Side-chain requirements of a nanobody directed at a HEPN domain-containing protein from Vibrionaceae

Target sequence: MTRSEIMKTAWNIAKEAAAKTGYKAKEFFSESLKMAWTMAKQEVKTIKERLVELGGKEYTAHNCNRVYLTLDQFNEITNLGYNLNEYRNKFYADLDDNRIYRKISKNGKSKIYHEFDLASWA

Starting nanobody (VHH) sequence: QLQLVESGGGLVQAGGSLRLSCTASGSALFSGWFRQGPGKEREFVAVIAGFGGETYYVDSVKGRFTISRDNAKNTLYLQMNSLKSEDTAVYYCAAFKVVNLRLSDYWGKGTRVTVSS

The two are predicted to dock like this:
Amino acid sequence: MTRSEIMKTAWNIAKEAAAKTGYKAKEFFSESLKMAWTMAKQEVKTIKERLVELGGKEYTAHNCNRVYLTLDQFNEITNLGYNLNEYRNKFYADLDDNRIYRKISKNGKSKIYHEFDLASWA
Amino acid sequence: QLQLVESGGGLVQAGGSLRLSCTASGSALFSGWFRQGPGKEREFVAVIAGFGGETYYVDSVKGRFTISRDNAKNTLYLQMNSLKSEDTAVYYCAAFKVVNLRLSDYWGKGTRVTVSS
Repeated sequence: MTRSEIMKTAWNIAKEAAAKTGYKAKEFFSESLKMAWTMAKQEVKTIKERLVELGGKEYTAHNCNRVYLTLDQFNEITNLGYNLNEYRNKFYADLDDNRIYRKISKNGKSKIYHEFDLASWA
Repeated sequence: QLQLVESGGGLVQAGGSLRLSCTASGSALFSGWFRQGPGKEREFVAVIAGFGGETYYVDSVKGRFTISRDNAKNTLYLQMNSLKSEDTAVYYCAAFKVVNLRLSDYWGKGTRVTVSS
């Protein structure tokens, strides 16, 4: 990460912390900057980069920020060991909330299940 | 996996004290306490920073509540003194971890605190 990217990341994190607490972003900036520098000193891939390297397919249309996964890719990430019909069951990671969902389609209707938090992905 | 388990809630008389505990597996950028009173939205109570240990409180609890952390036990505490009936709420432990360059929040199930007159 460049120094500019580190500063931008630190401010974005600080703004999110402010939104959760009602305090101002500047109150959280020092802690957020320490985290951003820690990430910059380590060769750390983003969750999106890791998903794409695994073979996941990005989808960014209609304000979606998703990576679609095969059953094998889903099981590799989650270690849940599902054996499901991939025709009816679609898997995707939502990069806006850092969760993996399973979408089941039946009779023109669909149900969506939260299956995994990406924060748990080693 | 980040899991949060609260304890220490109960019934206490006004002016009394309680100490809430929260055990967590893993580290977070910030950890803290939120509460939801009857018929109210969840509100911020206190947080403590993971690196520097700086603390932040909502104004209504300053001087009465103290947040602290024991890193060896992975335990977050809220010492609540001079309790008032307005402090009656379900108290939630929360952790805020950076995931994919975003701040993700994790919540416990809550522990009930009732302050009687």

The site on this HEPN domain-containing protein is largely helical and runs from Thr9 to Met39, with Tyr23 in a loop. It combines nonpolar surface, from Ile13, Ala17, Phe28, Met35 and Met39, with the charges of Glu16, Lys20, Glu27, Glu31 and Lys34. The starting binder also reaches target Ile47, Asn98, Ala119 and Ser120. Residues are numbered sequentially along each chain, without an antibody numbering scheme.

All structures and binding outcomes described here are computational estimates, and none has been measured. Each mutant is made from the best design so far and compared with it.

1. G50S adds a small polar side chain at binder Gly50, whose backbone forms a hydrogen bond with target Glu31. Predicted binding is stronger, and the substitution is carried forward. Ser50 keeps the same bond, while binder Val99 leaves target Ala119 and binder Asn100 leaves target Ile47. These contacts do not explain the gain, although serine may steady a loop that glycine leaves flexible.

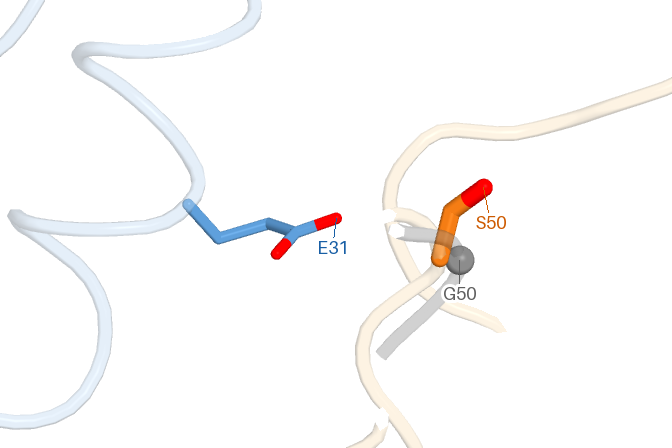
G50S beside target Glu31, with the old side chain in gray, the new one in orange and the target in blue. Here and below, any dashes link polar atoms that lie close in one sampled model; the text counts only contacts that most of the models share.

2. L29P places proline at binder Leu29, which rests against target Glu31 and Met35. The modelled interface deteriorates sharply, so leucine stays. Pro29 touches only Met35, and binder Ser50 loses its backbone bond to target Glu31. Proline has less reach than leucine and restricts the backbone, either of which could disturb the fit.

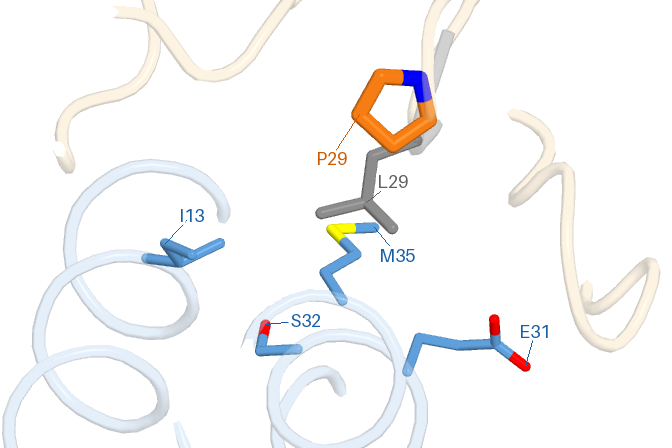
L29P with target Ile13, Glu31, Ser32 and Met35.

3. F51W enlarges the ring of binder Phe51, which lies against target Glu31, Lys34 and Met35 and bonds to Glu31 through its backbone. The substitution is predicted to diminish binding and is dropped. Trp51 retains all of these contacts and also reaches target Thr38. The bulkier indole may sit less comfortably on the helix, but the contacts themselves reveal no cause.

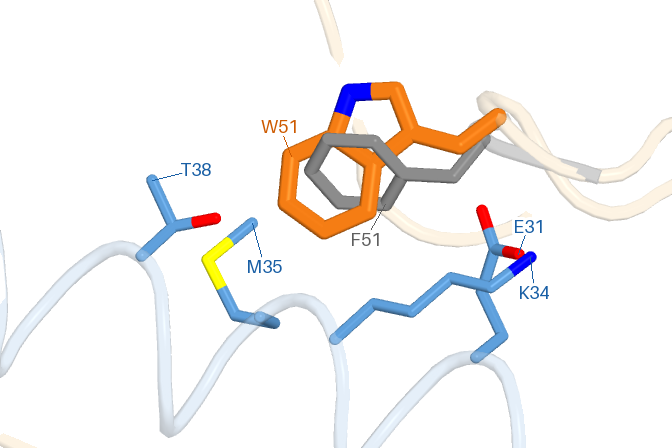
F51W with target Glu31, Lys34, Met35 and Thr38, the old binder superimposed on the new pose.

4. L103N puts an amide in place of binder Leu103, which nestles against target Glu16, Ala17 and Lys20 and makes backbone hydrogen bonds to Glu16 and Lys20. Predicted binding is far weaker, and leucine is retained. The mutant cannot be placed reliably on the target, so its contacts are unknown. The loss of a nonpolar side chain over Ala17 is a plausible cause.

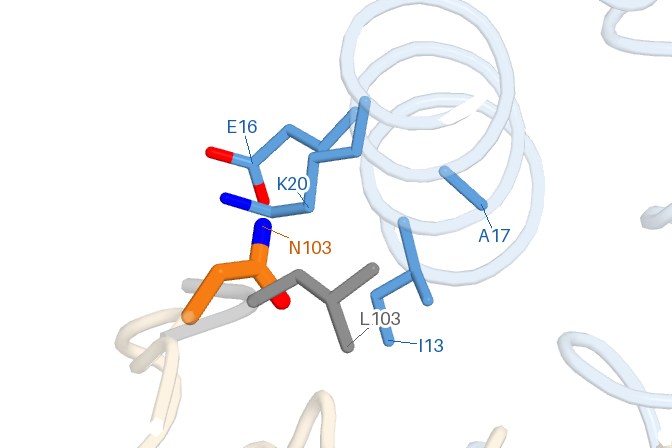
L103N laid onto the earlier design's pose, with target Ile13, Glu16, Ala17 and Lys20.

5. F51K exchanges the ring of binder Phe51, in contact with target Glu31, Lys34 and Met35, for a flexible cation. This is predicted to be very harmful and is not kept. Lys51 only grazes target Glu31 and Thr38. Binder Leu29 and Ser50 also lose their hold on Glu31, and binder Phe30 parts from target Ala17. The ring probably supports neighbouring contacts, and a positive charge may be unwelcome near target Lys34.

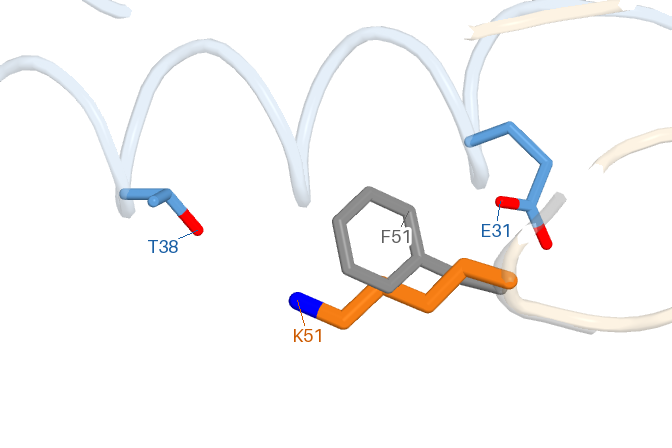
F51K with target Glu31 and Thr38, the old binder superimposed on the new pose.

6. E54R reverses the charge of binder Glu54, which has no consistent contact with the target. The modelled interface improves, and Arg54 joins Ser50 in the best design so far. Arginine forms a salt bridge with target Glu27 and a hydrogen bond to its backbone. Target Glu31 gains a hydrogen bond from binder Tyr56 but loses its contact with binder Leu29 and its backbone bonds from Ser50 and Phe51. Replacing a likely repulsion with an attraction appears to outweigh those losses.

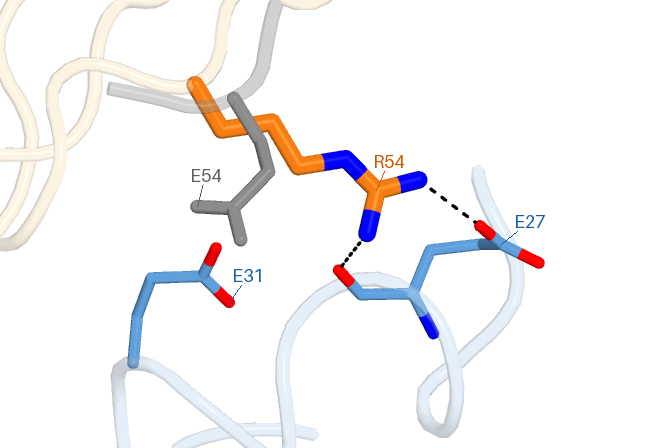
E54R beside target Glu27 and Glu31.

7. F30M substitutes a flexible thioether for binder Phe30, whose ring sits among target Ala17, Phe28 and Glu31. Predicted binding is weaker, so phenylalanine remains. Met30 meets Ala17 and Phe28 but misses Glu31. Binder Leu29 regains that glutamate, while binder Leu103 no longer lies against target Lys20. A broad, rigid ring seems to fill this space better than a slender chain.

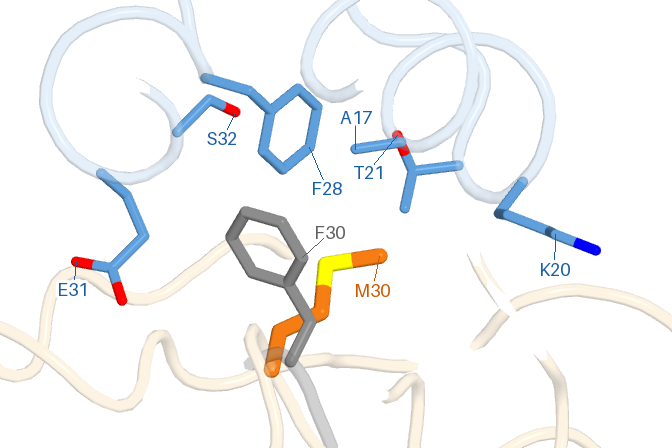
F30M among target Ala17, Lys20, Thr21, Phe28, Glu31 and Ser32.

8. L103N is now made in the design carrying Arg54, where binder Leu103 touches target Glu16, Ala17 and Lys20 and has a backbone bond to Glu16. It is predicted to diminish binding greatly and is discarded. Asn103 touches and hydrogen-bonds to Glu16 but leaves Ala17 and Lys20. Among other rearrangements, binder Arg102 loses its salt bridge to Glu16, and binder Phe30 and Tyr56 lose their contacts with target Glu31. A polar bond apparently cannot replace leucine's nonpolar packing.

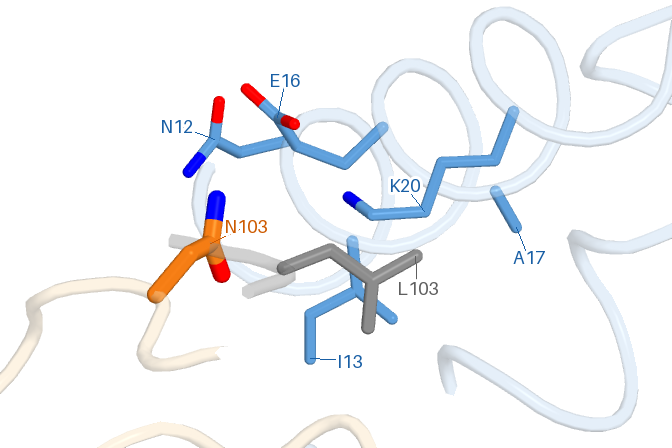
L103N with target Asn12, Ile13, Glu16, Ala17 and Lys20.

9. R102N shortens and neutralizes binder Arg102, the salt-bridge partner of target Glu16. The modelled interface deteriorates, and arginine is kept. Asn102 merely brushes Glu16, and added packing between binder Asp105 and target Lys20 does not compensate. Both length and positive charge probably help in engaging this glutamate.

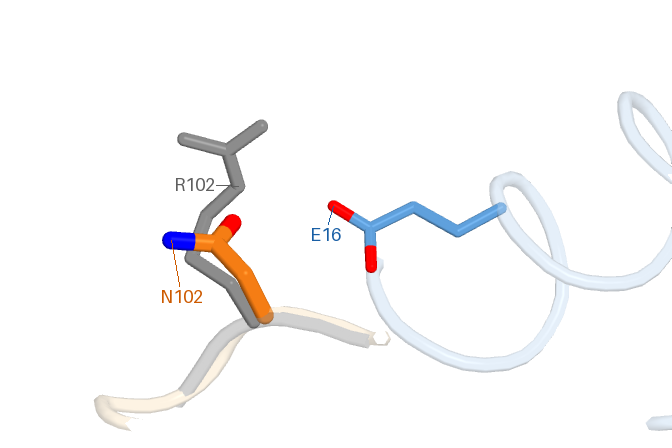
R102N beside target Glu16.

10. R54K changes the cation at binder Arg54, which pairs with the carboxylate of target Glu27 and bonds to its backbone. The substitution is predicted to be harmless but offers no clear gain, so Arg54 stays. Lys54 reproduces both interactions. Taken with E54R, this suggests that a positive charge on a long side chain matters more here than the guanidinium group itself.

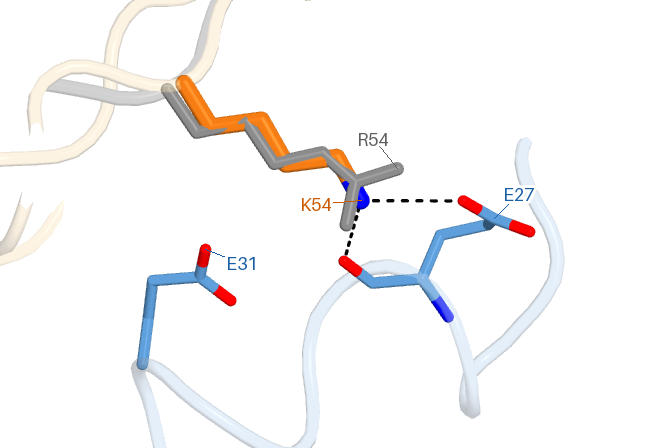
R54K beside target Glu27 and Glu31.

11. D105E adds a methylene group to binder Asp105, which forms a salt bridge with target Lys20. Predicted binding is much weaker, and the mutant is set aside. Glu105 still makes the bridge, so the contacts do not account for the result. The longer chain might have to adopt a less favourable conformation to reach the same lysine.

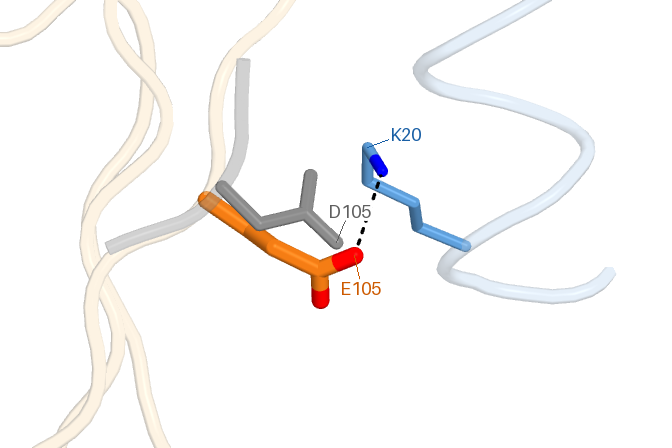
D105E beside target Lys20.

12. F30L puts a branched aliphatic group at binder Phe30, which contacts target Ala17, Phe28 and Glu31. This is predicted to be harmful and is not carried forward. Leu30 reaches only Phe28, and binder Tyr56 loses its bond to Glu31. Contacts gained by binder Leu29 with target Glu31, and by binder Val99 with target Ile47 and Asn98, do not offset this. As with methionine, hydrophobicity without the ring's shape seems insufficient.

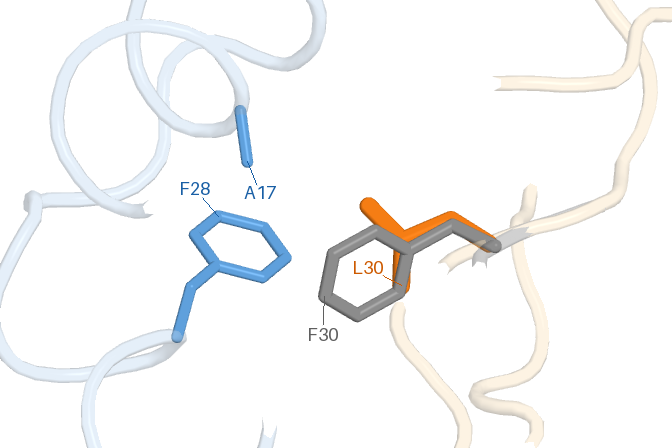
F30L with target Ala17 and Phe28, the old binder superimposed on the new pose.

13. L29K introduces a charge at binder Leu29, which in the best design so far touches only target Met35. The modelled interface deteriorates markedly, and leucine is retained. Lys29 still lies against Met35 and forms no salt bridge. Binder Phe30 shifts from target Glu31 to Met35, and binder Tyr56 loses its bond to Glu31. A charge beside methionine is probably costly and may unsettle the adjacent packing.

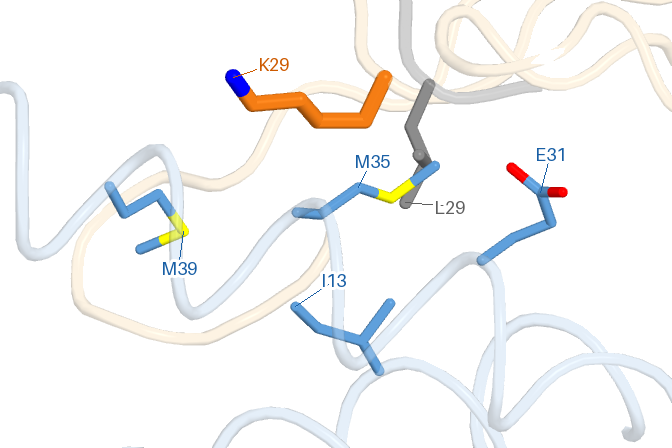
L29K with target Ile13, Glu31, Met35 and Met39.

14. G52S gives a hydroxyl-bearing side chain to binder Gly52, which at this stage has no stable contact with the target. The substitution is predicted to boost binding and is kept alongside Ser50 and Arg54. Ser52 hydrogen-bonds to target Glu31 through both backbone and side chain. Binder Ser50 and Phe51 recover their backbone bonds to Glu31 and Leu29 touches it again, although the Tyr56 bond is lost. Serine appears to organize the loop around this carboxylate.

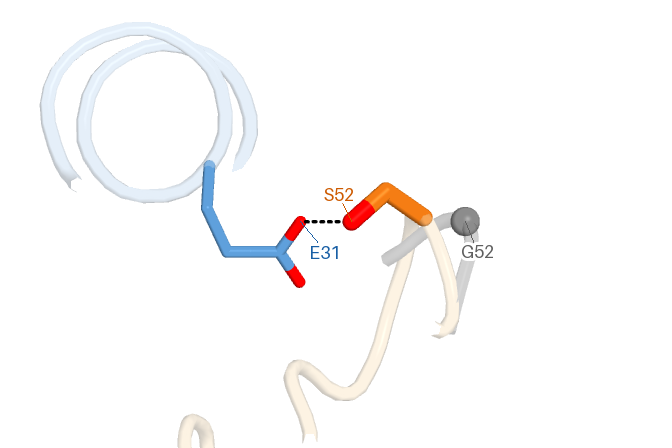
G52S beside target Glu31.

15. L29P is made in the design carrying Ser52, where binder Leu29 contacts target Glu31 and Met35. Predicted binding is far weaker, so the substitution is again dropped. Pro29 keeps only Met35, and new packing of binder Arg102 against target Glu16 and binder Leu103 against target Ile13 does not rescue it. The same result in different backgrounds suggests that proline's shape or backbone restriction is poorly suited to this position.

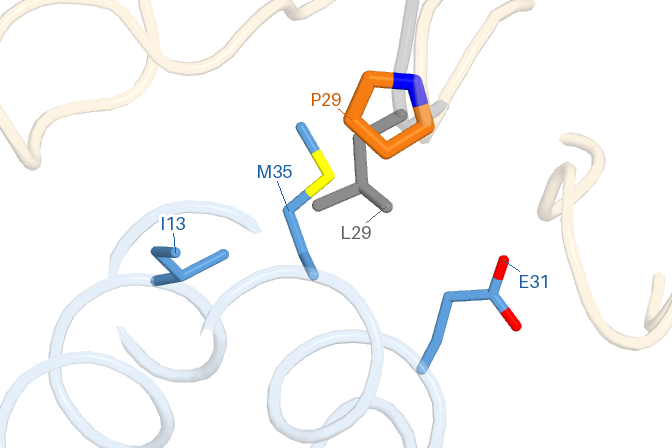
L29P with target Ile13, Glu31 and Met35.

16. V98I extends binder Val98, which occupies a nonpolar patch formed by target Ile13, Met35 and Met39. The modelled interface deteriorates, and valine stays. Ile98 touches the same residues, and binder Leu103 gains contact with target Ile13. No lost contact explains the outcome, though the extra carbon may crowd a space that valine already fills.

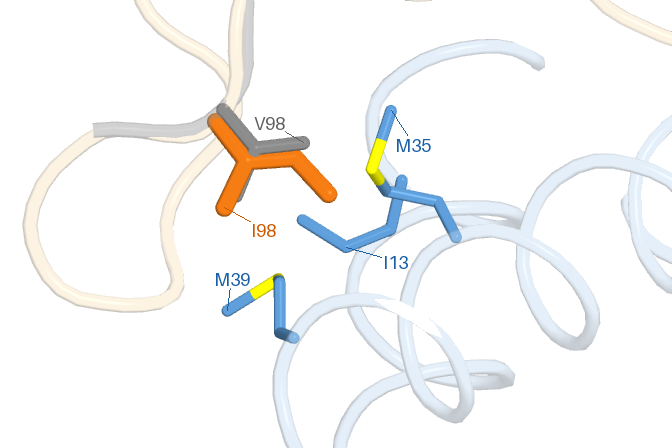
V98I with target Ile13, Met35 and Met39.

17. Y56K replaces binder Tyr56, which lies against target Tyr23, Glu27 and Phe28 and hydrogen-bonds to the Glu27 backbone. The change is predicted to be very harmful and is not adopted. Lys56 still touches Tyr23 and Glu27 and forms a salt bridge with the latter, but loses Phe28 and the backbone bond. Binder Arg54 loses its bonds to Glu27, and binder Val98 leaves target Met35. Lysine seems to sacrifice aromatic packing only to compete for an acid that is already paired.

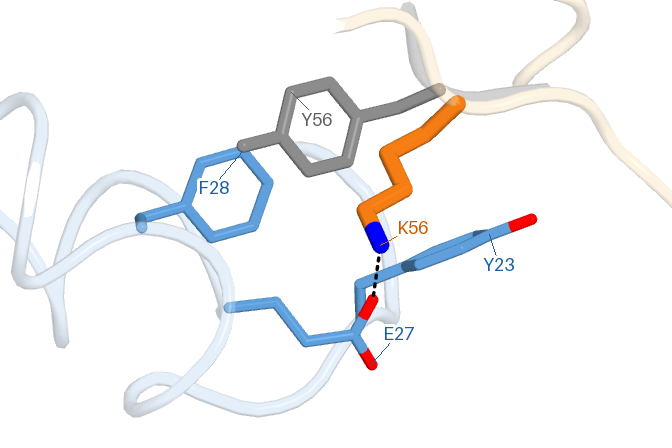
Y56K with target Tyr23, Glu27 and Phe28.

The best design overall is mutant 14, which combines G50S, G52S and E54R. Its predicted binding is far stronger than that of the starting nanobody, and its interface is modelled with confidence.

Final sequence: QLQLVESGGGLVQAGGSLRLSCTASGSALFSGWFRQGPGKEREFVAVIASFSGRTYYVDSVKGRFTISRDNAKNTLYLQMNSLKSEDTAVYYCAAFKVVNLRLSDYWGKGTRVTVSS

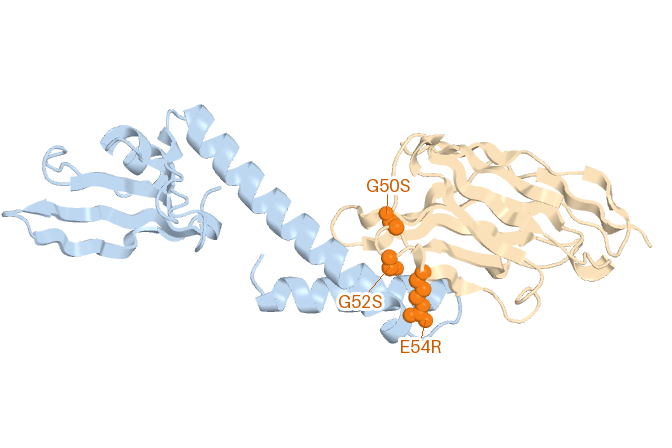
The whole final complex, with the target in pale blue, the binder in pale orange and the side chains introduced by G50S, G52S and E54R as orange spheres.

The predictions favour a binder that gives the target's charged groups well-placed partners. Serines at binder positions 50 and 52 suit the loop that hydrogen-bonds to target Glu31. A long cation at position 54, either arginine or lysine, pairs with target Glu27, while binder Arg102 pairs with target Glu16 and binder Asp105 with target Lys20.

Around these polar contacts, the models favour closely fitted aromatic and aliphatic side chains. On the binder, these are Phe30 against target Ala17 and Phe28, Phe51 against target Lys34 and Met35, and Tyr56 against target Tyr23 and Phe28. Binder Leu29 and Val98 cover the patch around target Met35, and binder Leu103 covers target Ala17 and its neighbours.

The largest predicted penalties come from proline at binder position 29, lysine at 29, 51 or 56, asparagine at 103 and glutamate at 105. The predictions also disfavour removing the ring at 30, shortening and neutralizing 102, and adding bulk at 51 or 98, even where the larger residue keeps every contact.